# Editing a nanobody against an Imm74 family immunity protein

A tyrosine in one of the target's loops met two of the nanobody's binding loops, CDR2 and CDR3, at once. The target was an Imm74 family immunity protein from Gammaproteobacteria. All structures and effects on binding were predicted by a computational model, not measured in an experiment.

Target sequence: MKITGTNSYIILDDDGRKIKVEGEMVIGGFIADIKSIKNFEPPYKKEELTEETKREYIDKTIKKTVGTYMEIKFE

Starting nanobody: QVQLQESGGGLVQAGGSLRLSCAASGRTFSIQEMGWFRQAPGKEREFVATIVRSIGTPYYTDSVKGRFTISRDNAKNTVYLQMNSLKPDDTAVYYCAASKEITYDGGLGEDADYWGQGTQVTVSS

Here is the predicted structure of the unmutated complex.
Amino acid sequence: MKITGTNSYIILDDDGRKIKVEGEMVIGGFIADIKSIKNFEPPYKKEELTEETKREYIDKTIKKTVGTYMEIKFE
Amino acid sequence: QVQLQESGGGLVQAGGSLRLSCAASGRTFSIQEMGWFRQAPGKEREFVATIVRSIGTPYYTDSVKGRFTISRDNAKNTVYLQMNSLKPDDTAVYYCAASKEITYDGGLGEDADYWGQGTQVTVSS
Repeated sequence: MKITGTNSYIILDDDGRKIKVEGEMVIGGFIADIKSIKNFEPPYKKEELTEETKREYIDKTIKKTVGTYMEIKFE
Repeated sequence: QVQLQESGGGLVQAGGSLRLSCAASGRTFSIQEMGWFRQAPGKEREFVATIVRSIGTPYYTDSVKGRFTISRDNAKNTVYLQMNSLKPDDTAVYYCAASKEITYDGGLGEDADYWGQGTQVTVSS
């Protein structure tokens, strides 16, 4: 999984299937807003983003960033 | 639409210090993260250090922690790499890199949007 973004959002990219998560950059990381997760980004916008898939992306993101210089937390 | 110009490379004896600079020009407001890579002869280019432009959070590869310090001057659109306690193994071409995105999963990567031409650092024993 590749995780990029700006000070106001992150993109969680799992093999080209991306979700955008809004939030706020803070010292030491990013506070992501779970309620901002709606759909896959194009070209996969028509594909259903299930609750199981959301949790999978969230878990991968937390696991990859915990203990690093840019920790991602979900609220 | 962004150009990066490195300076400050050269020849230095082991144990010495050197300061690299990277000045950004063009559409610099779009830059979110800047950093340094290096490539020694016969090796792949490796990550050295990065700094998030807005909050100044630095990140370093393990082999340079405690010896190298990255810093920024946003008014000059410039990042610096202060290299102390230099070793022969630090000999490389040092590249400045910049991205329009922050890399949250391990810092700046080879897919950075902009690259400088590189500056040679040679550490003699």

Numbering runs sequentially along each chain, without an antibody scheme. Initially, the binder's CDR2 rested on that tyrosine, target Tyr69, and on target Met25. CDR3 formed backbone hydrogen bonds with target Ile3 and Gly5, on a strand, and salt bridges with target Lys2 and Lys64. Each mutant was made from, and compared with, the current lead, the best design up to that point.

## I55L, Y59N and G107P

In CDR2, Ile55 packed against target Met25 and Tyr59 against target Tyr69, which Gly107 in CDR3 only grazed. Together, the edits were expected to help binding, and all three were carried forward.

Leu55 reached target Val26 and Ile27 as well as Met25, plausibly covering more nonpolar surface. Asn59 still met target Tyr69, while Pro107 made no lasting contact. Binder Tyr104 gained contact with target Met25, and binder Thr103 lost its backbone hydrogen bond to target Tyr69. No single edit could be credited.

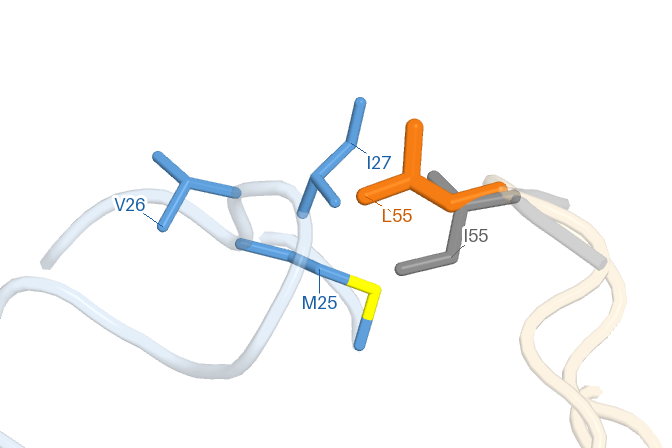
I55L is shown with the old side chain in gray, the new one in orange, and target Met25, Val26 and Ile27 in blue. In every panel, a dashed line is a polar contact in that particular model; the text goes by what most predictions agree on, which may be fewer bonds.

## Y104I

Tyr104 in CDR3 lay along target Ile3, Thr4 and Gly5 and against the nonpolar Ile10, Met25, Phe30, Met70 and Ile72. Its backbone paired with target Ile3, and its hydroxyl bonded to the backbone of target Thr6.

Isoleucine was expected to hurt greatly and was not kept. The mutant could not be placed reliably on the target. A short, branched side chain probably could not fill the ring's space, and it offered no hydroxyl.

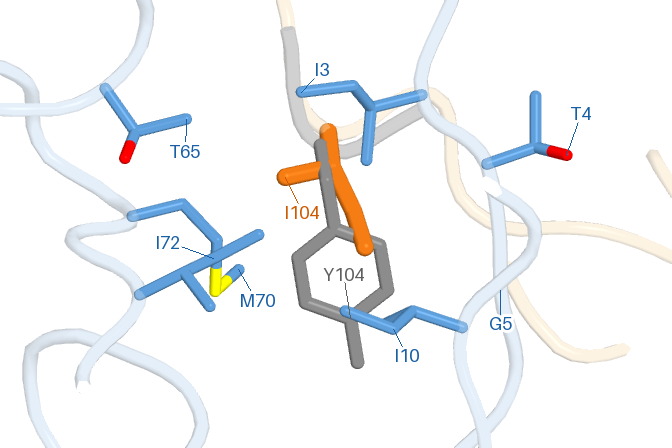
Y104I is shown among target residues including Ile3, Ile10, Met70 and Ile72.

## P58T and N59Y

In CDR2, Pro58 brushed target Tyr69 and Asn59 packed against it. This pair of edits was expected to help, and the mutant became the current lead.

Thr58 remained marginal, the restored Tyr59 lay against target Tyr69, and binder Tyr104 lost its contact with target Met25. Aromatic packing or a freer backbone at position 58 might have supplied the gain.

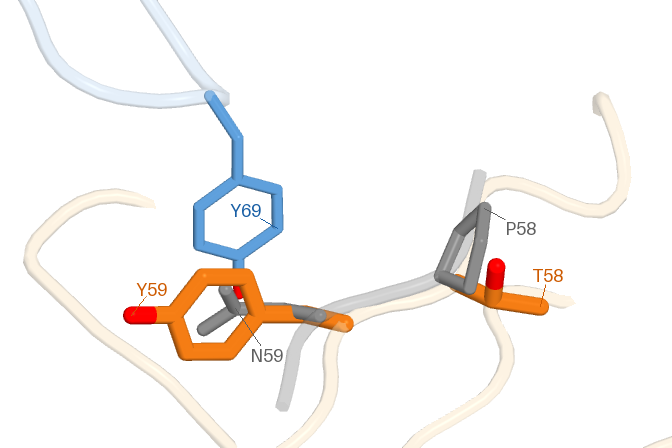
N59Y and P58T are shown beside target Tyr69.

## S54T and D111S

Ser54 in CDR2 lightly touched target Asn7 and Met25, while Asp111 in CDR3 formed a salt bridge with target Lys2. The edits were expected to hurt severely, and both were dropped.

Thr54 packed more fully against the same two residues, but Ser111 had no stable partner. Losing the charge pair was the likelier cause, although neither edit was tested alone.

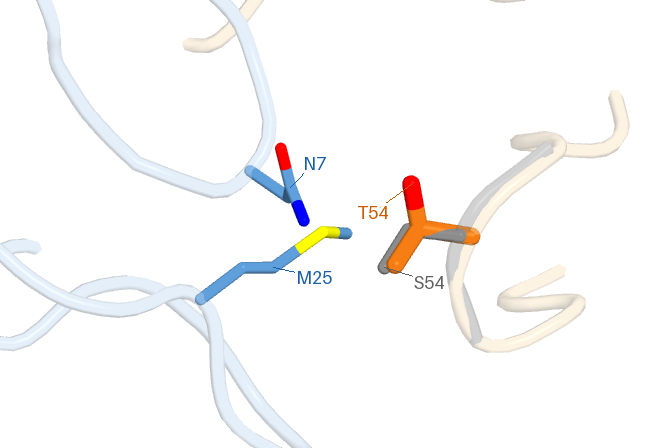
S54T is shown with target Asn7 and Met25.

## V52S, T103G and Y104R

Val52 in CDR2 rested on target Met25. In CDR3, Thr103 skimmed target Ile3, Thr4 and Tyr69, and Tyr104 filled the nonpolar patch beside the target strand. The combination was expected to hurt badly, so the current lead stood.

No dependable complex emerged. Placing a charged arginine among nonpolar residues was plausibly costly, but lost valine packing or a looser loop could also have contributed.

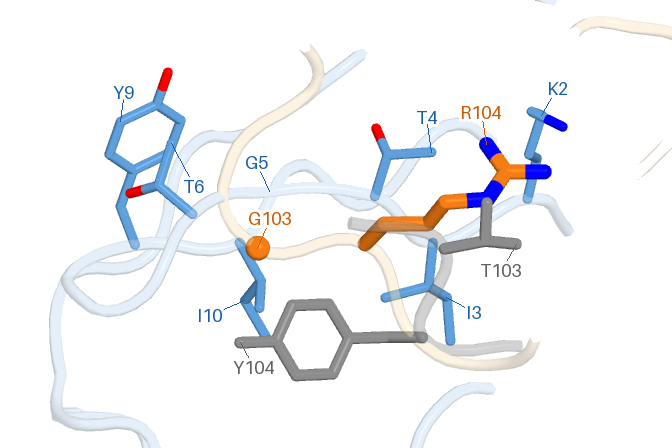
Y104R and T103G are laid onto the earlier design's pose, near target Lys2 through Thr6, Tyr9 and Ile10.

## P107N

Pro107 in CDR3 made only glancing contact with target Tyr69. Asparagine there was expected to hurt greatly, and proline stayed.

Asn107 found no steady partner. Target Tyr69 lost both its packing with binder Thr57 and a hydrogen bond with the backbone of binder Gly106, while binder Ser54 gained contact with target Asn7. These scattered changes suggested that proline, whose ring restricts the backbone, had been shaping the loop.

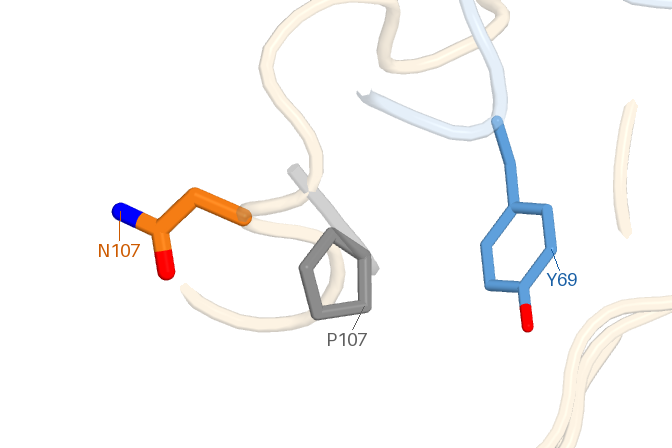
P107N is shown near target Tyr69.

## E101I and Y104F

In CDR3, Glu101 packed against target Thr4 and hydrogen-bonded to it, while the Tyr104 hydroxyl bonded to the backbone of target Thr6. These edits were expected to hurt, and neither was retained.

Ile101 still touched target Thr4. Phe104 kept the ring contacts and backbone pairing and added target Met25. Both side-chain hydrogen bonds were gone, however, and either loss might have accounted for the decline.

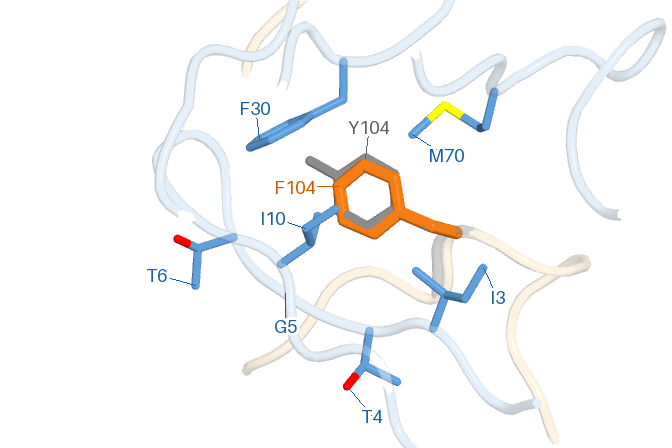
Y104F is shown with target Ile3 through Thr6, Ile10, Phe30 and Met70.

## S54N and I102S

Ser54 in CDR2 grazed target Asn7 and Met25. Ile102 in CDR3 paired its backbone with target Gly5 and leaned on target Thr6. Expected to hurt severely, the edits were discarded.

The model found no trustworthy arrangement. Serine may have been too small and polar to support the strand pairing, though Asn54 could have shared the blame.

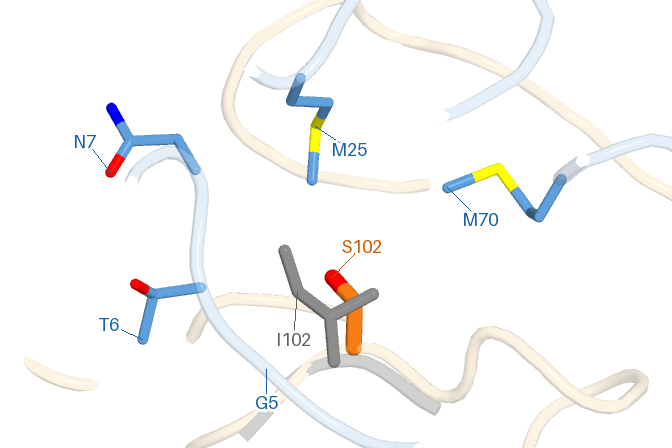
I102S is shown with target Gly5, Thr6, Asn7, Met25 and Met70.

## P107T

Binder Pro107 sat at the fringe of target Tyr69. Threonine was expected to hurt greatly, leaving the current lead unchanged.

Thr107 made the same faint contact, so contacts did not explain the result. Loss of proline's backbone restraint remained a reasonable inference.

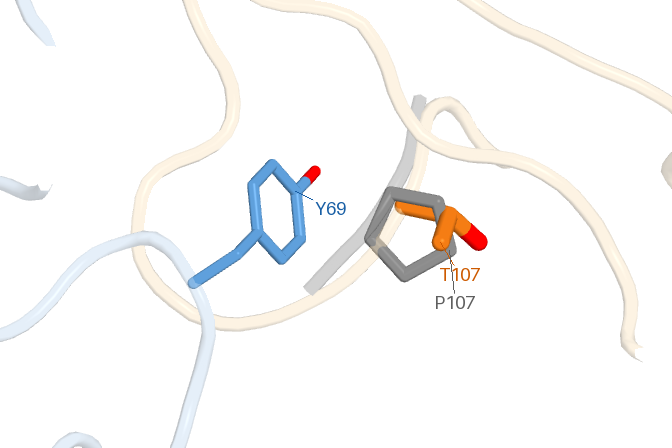
P107T is shown beside target Tyr69.

## T57D

Thr57 in CDR2 packed against target Tyr69. The edit was expected to hurt badly and was set aside.

Asp57 hydrogen-bonded to the backbone of target Gly28 and met target Met70, but no longer packed against the tyrosine. The new bond probably could not repay that loss and the cost of bringing a charge against a largely nonpolar surface.

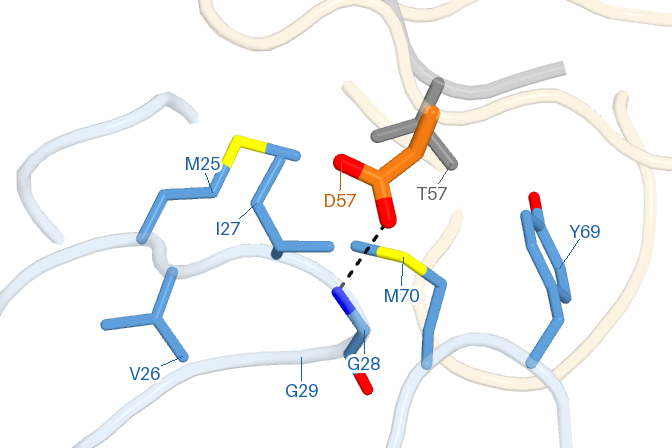
T57D is shown with target Met25 through Gly29, Tyr69 and Met70.

## P107F

Phenylalanine replaced binder Pro107, which just reached target Tyr69. This was expected to hurt, though less than asparagine or threonine, and proline was retained.

Phe107 hardly touched the tyrosine either. Nonpolar character may have softened the loss of proline's rigidity, but the contacts offered no explanation.

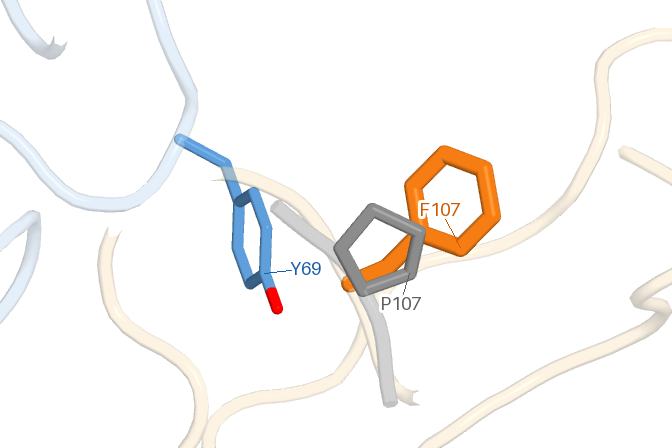
P107F is shown next to target Tyr69.

## S54V

Ser54 in CDR2 had slight contact with target Asn7 and Met25. Valine was expected to make little difference and was not adopted.

Val54 packed against both residues, apparently to no benefit. Because threonine has a similar shape, this strengthened the suspicion that D111S had caused the decline when paired with S54T.

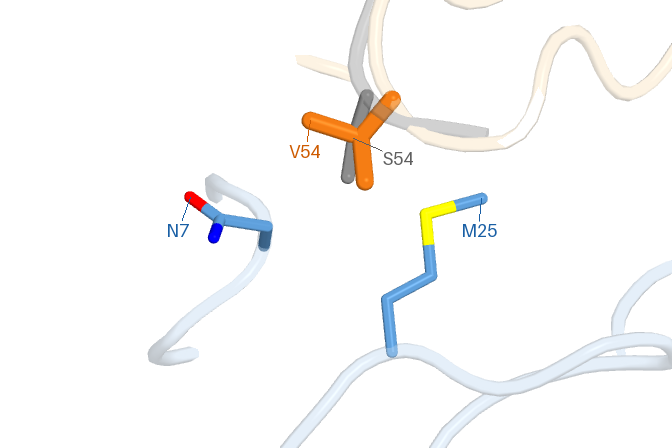
S54V is shown with target Asn7 and Met25.

## Q32Y, I102V and P107G

Gln32 in CDR1 brushed target Thr6. In CDR3, Ile102 engaged target Gly5 and Thr6, and Pro107 grazed target Tyr69. The three edits were expected to hurt greatly, and none survived.

The binder's placement was too uncertain to read contacts from. A flexible glycine at 107 was a plausible cause, given the other replacements of proline, but its effect was not isolated.

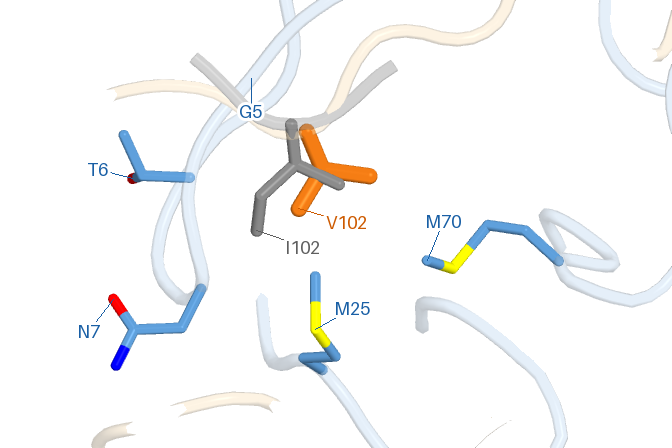
I102V is shown with target Gly5, Thr6, Asn7, Met25 and Met70.

## Y59R and Y104F

Tyr59 in CDR2 lay against target Tyr69, and Tyr104 in CDR3 occupied the nonpolar patch, bonding to the backbone of target Thr6. Replacing both was expected to hurt severely, so both tyrosines stayed.

Arg59 still met target Tyr69, but binder Gly106 lost its backbone hydrogen bond to that residue. Phe104 again kept its packing and added target Met25, without the hydroxyl bond. Both mutants containing Y104F had declined, which suggested a role for the hydroxyl without proving one.

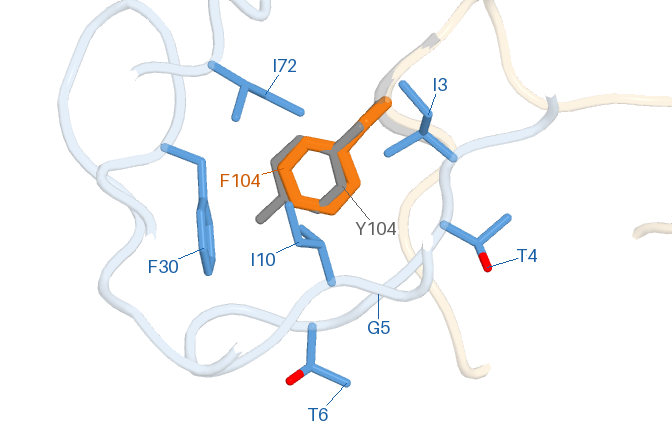
Y104F is shown with target Ile3 through Thr6, Ile10, Phe30 and Ile72.

## T103R

Thr103 in CDR3 skimmed target Ile3, Thr4 and Tyr69. Arginine was expected to help, and this mutant became the current lead.

Arg103 only lightly touched target Ile3, Thr4 and Met70, and binder Asp105 lost its salt bridge with target Lys64. The gain belonged to this edit alone, but the contacts did not explain it.

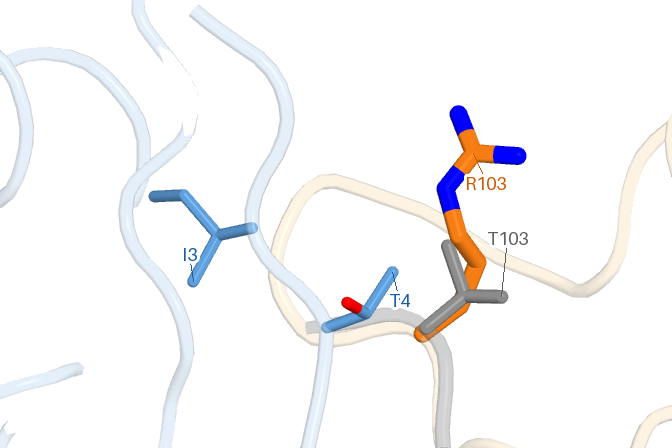
T103R is shown beside target Ile3 and Thr4.

## V52I, K100L and I102V

Val52 in CDR2 rested on target Met25. In CDR3, Lys100 had no regular target contact, while Ile102 engaged target Gly5 and Thr6. The edits were expected neither to help nor to hurt appreciably and were not carried forward.

Ile52 added target Met70, and Leu100 stayed unengaged. Val102 kept the backbone bond but packed against target Met25 instead of Thr6, and binder Ser54 also settled against that methionine. Valine thus seemed tolerable at 102, at least in this company.

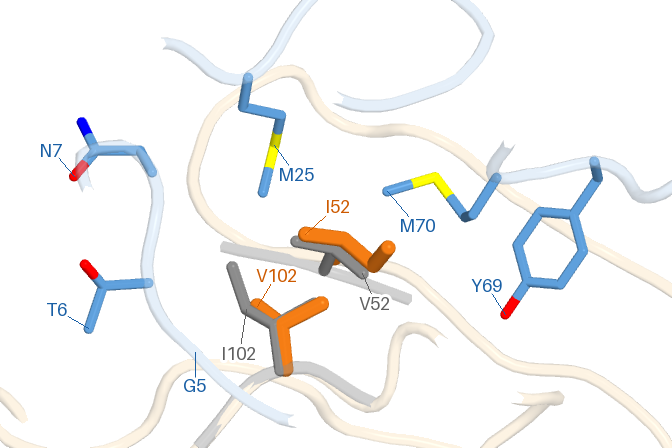
I102V and V52I are shown with target Gly5, Thr6, Asn7, Met25, Tyr69 and Met70.

## I102W and D111Q

In CDR3, Ile102 lay against target Gly5 and Thr6, and Asp111 paired with target Lys2. These edits were expected to hurt greatly and were rejected.

No credible binding geometry was found. Tryptophan may have crowded the strand, while neutral glutamine could not form a salt bridge; their effects could not be separated.

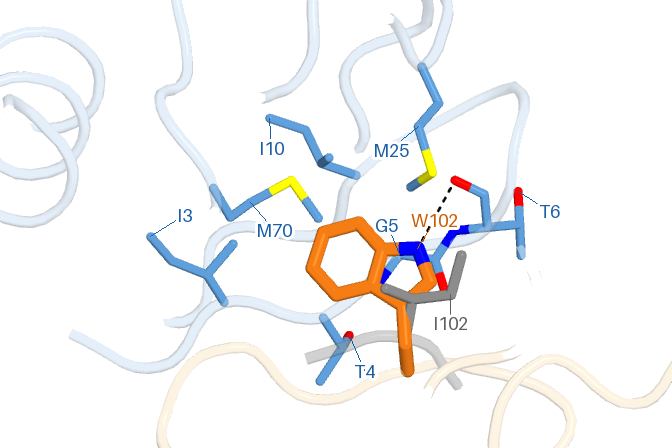
I102W is shown with target Ile3 through Thr6, Ile10, Met25 and Met70.

## The final design: I55L, P58T, T103R and G107P

The best design overall was the T103R mutant, which also carried I55L, P58T and G107P, with position 59 back to tyrosine. Its interface was modelled with confidence, and its edits together were expected to help greatly relative to the start.

Final sequence: QVQLQESGGGLVQAGGSLRLSCAASGRTFSIQEMGWFRQAPGKEREFVATIVRSLGTTYYTDSVKGRFTISRDNAKNTVYLQMNSLKPDDTAVYYCAASKEIRYDGPLGEDADYWGQGTQVTVSS

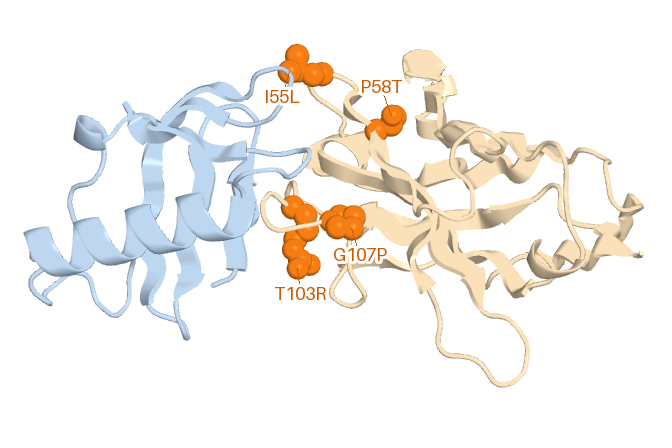
The whole final complex is shown with the target in pale blue, the binder in pale orange, and side chains that differ from the start as orange spheres.

## What this target wants from a binder

The predictions favored a CDR3 that paired its backbone with target Ile3 and Gly5. Its centerpiece was Tyr104, with a ring for the nonpolar patch and a hydroxyl for the backbone of target Thr6. Around it, they favored a medium, branched nonpolar residue at 102, arginine over threonine at 103, and proline at 107, although the last two hardly touched the target. The best design also kept Glu101 bonded to target Thr4, Asp105 against target Lys2, Ile3 and Lys64, and Asp111 paired with target Lys2.

In CDR2, the predictions favored nonpolar residues at 52 and 55 over target Met25, with Thr57 and Tyr59 against target Tyr69. Extra packing at 54 brought no predicted gain.

The clearest changes to avoid were isoleucine at 104, aspartate at 57 and replacement of Pro107. On the weaker evidence of combined edits, the predictions also disfavored phenylalanine or arginine at 104, serine or tryptophan at 102, and loss of the negative charge at 111.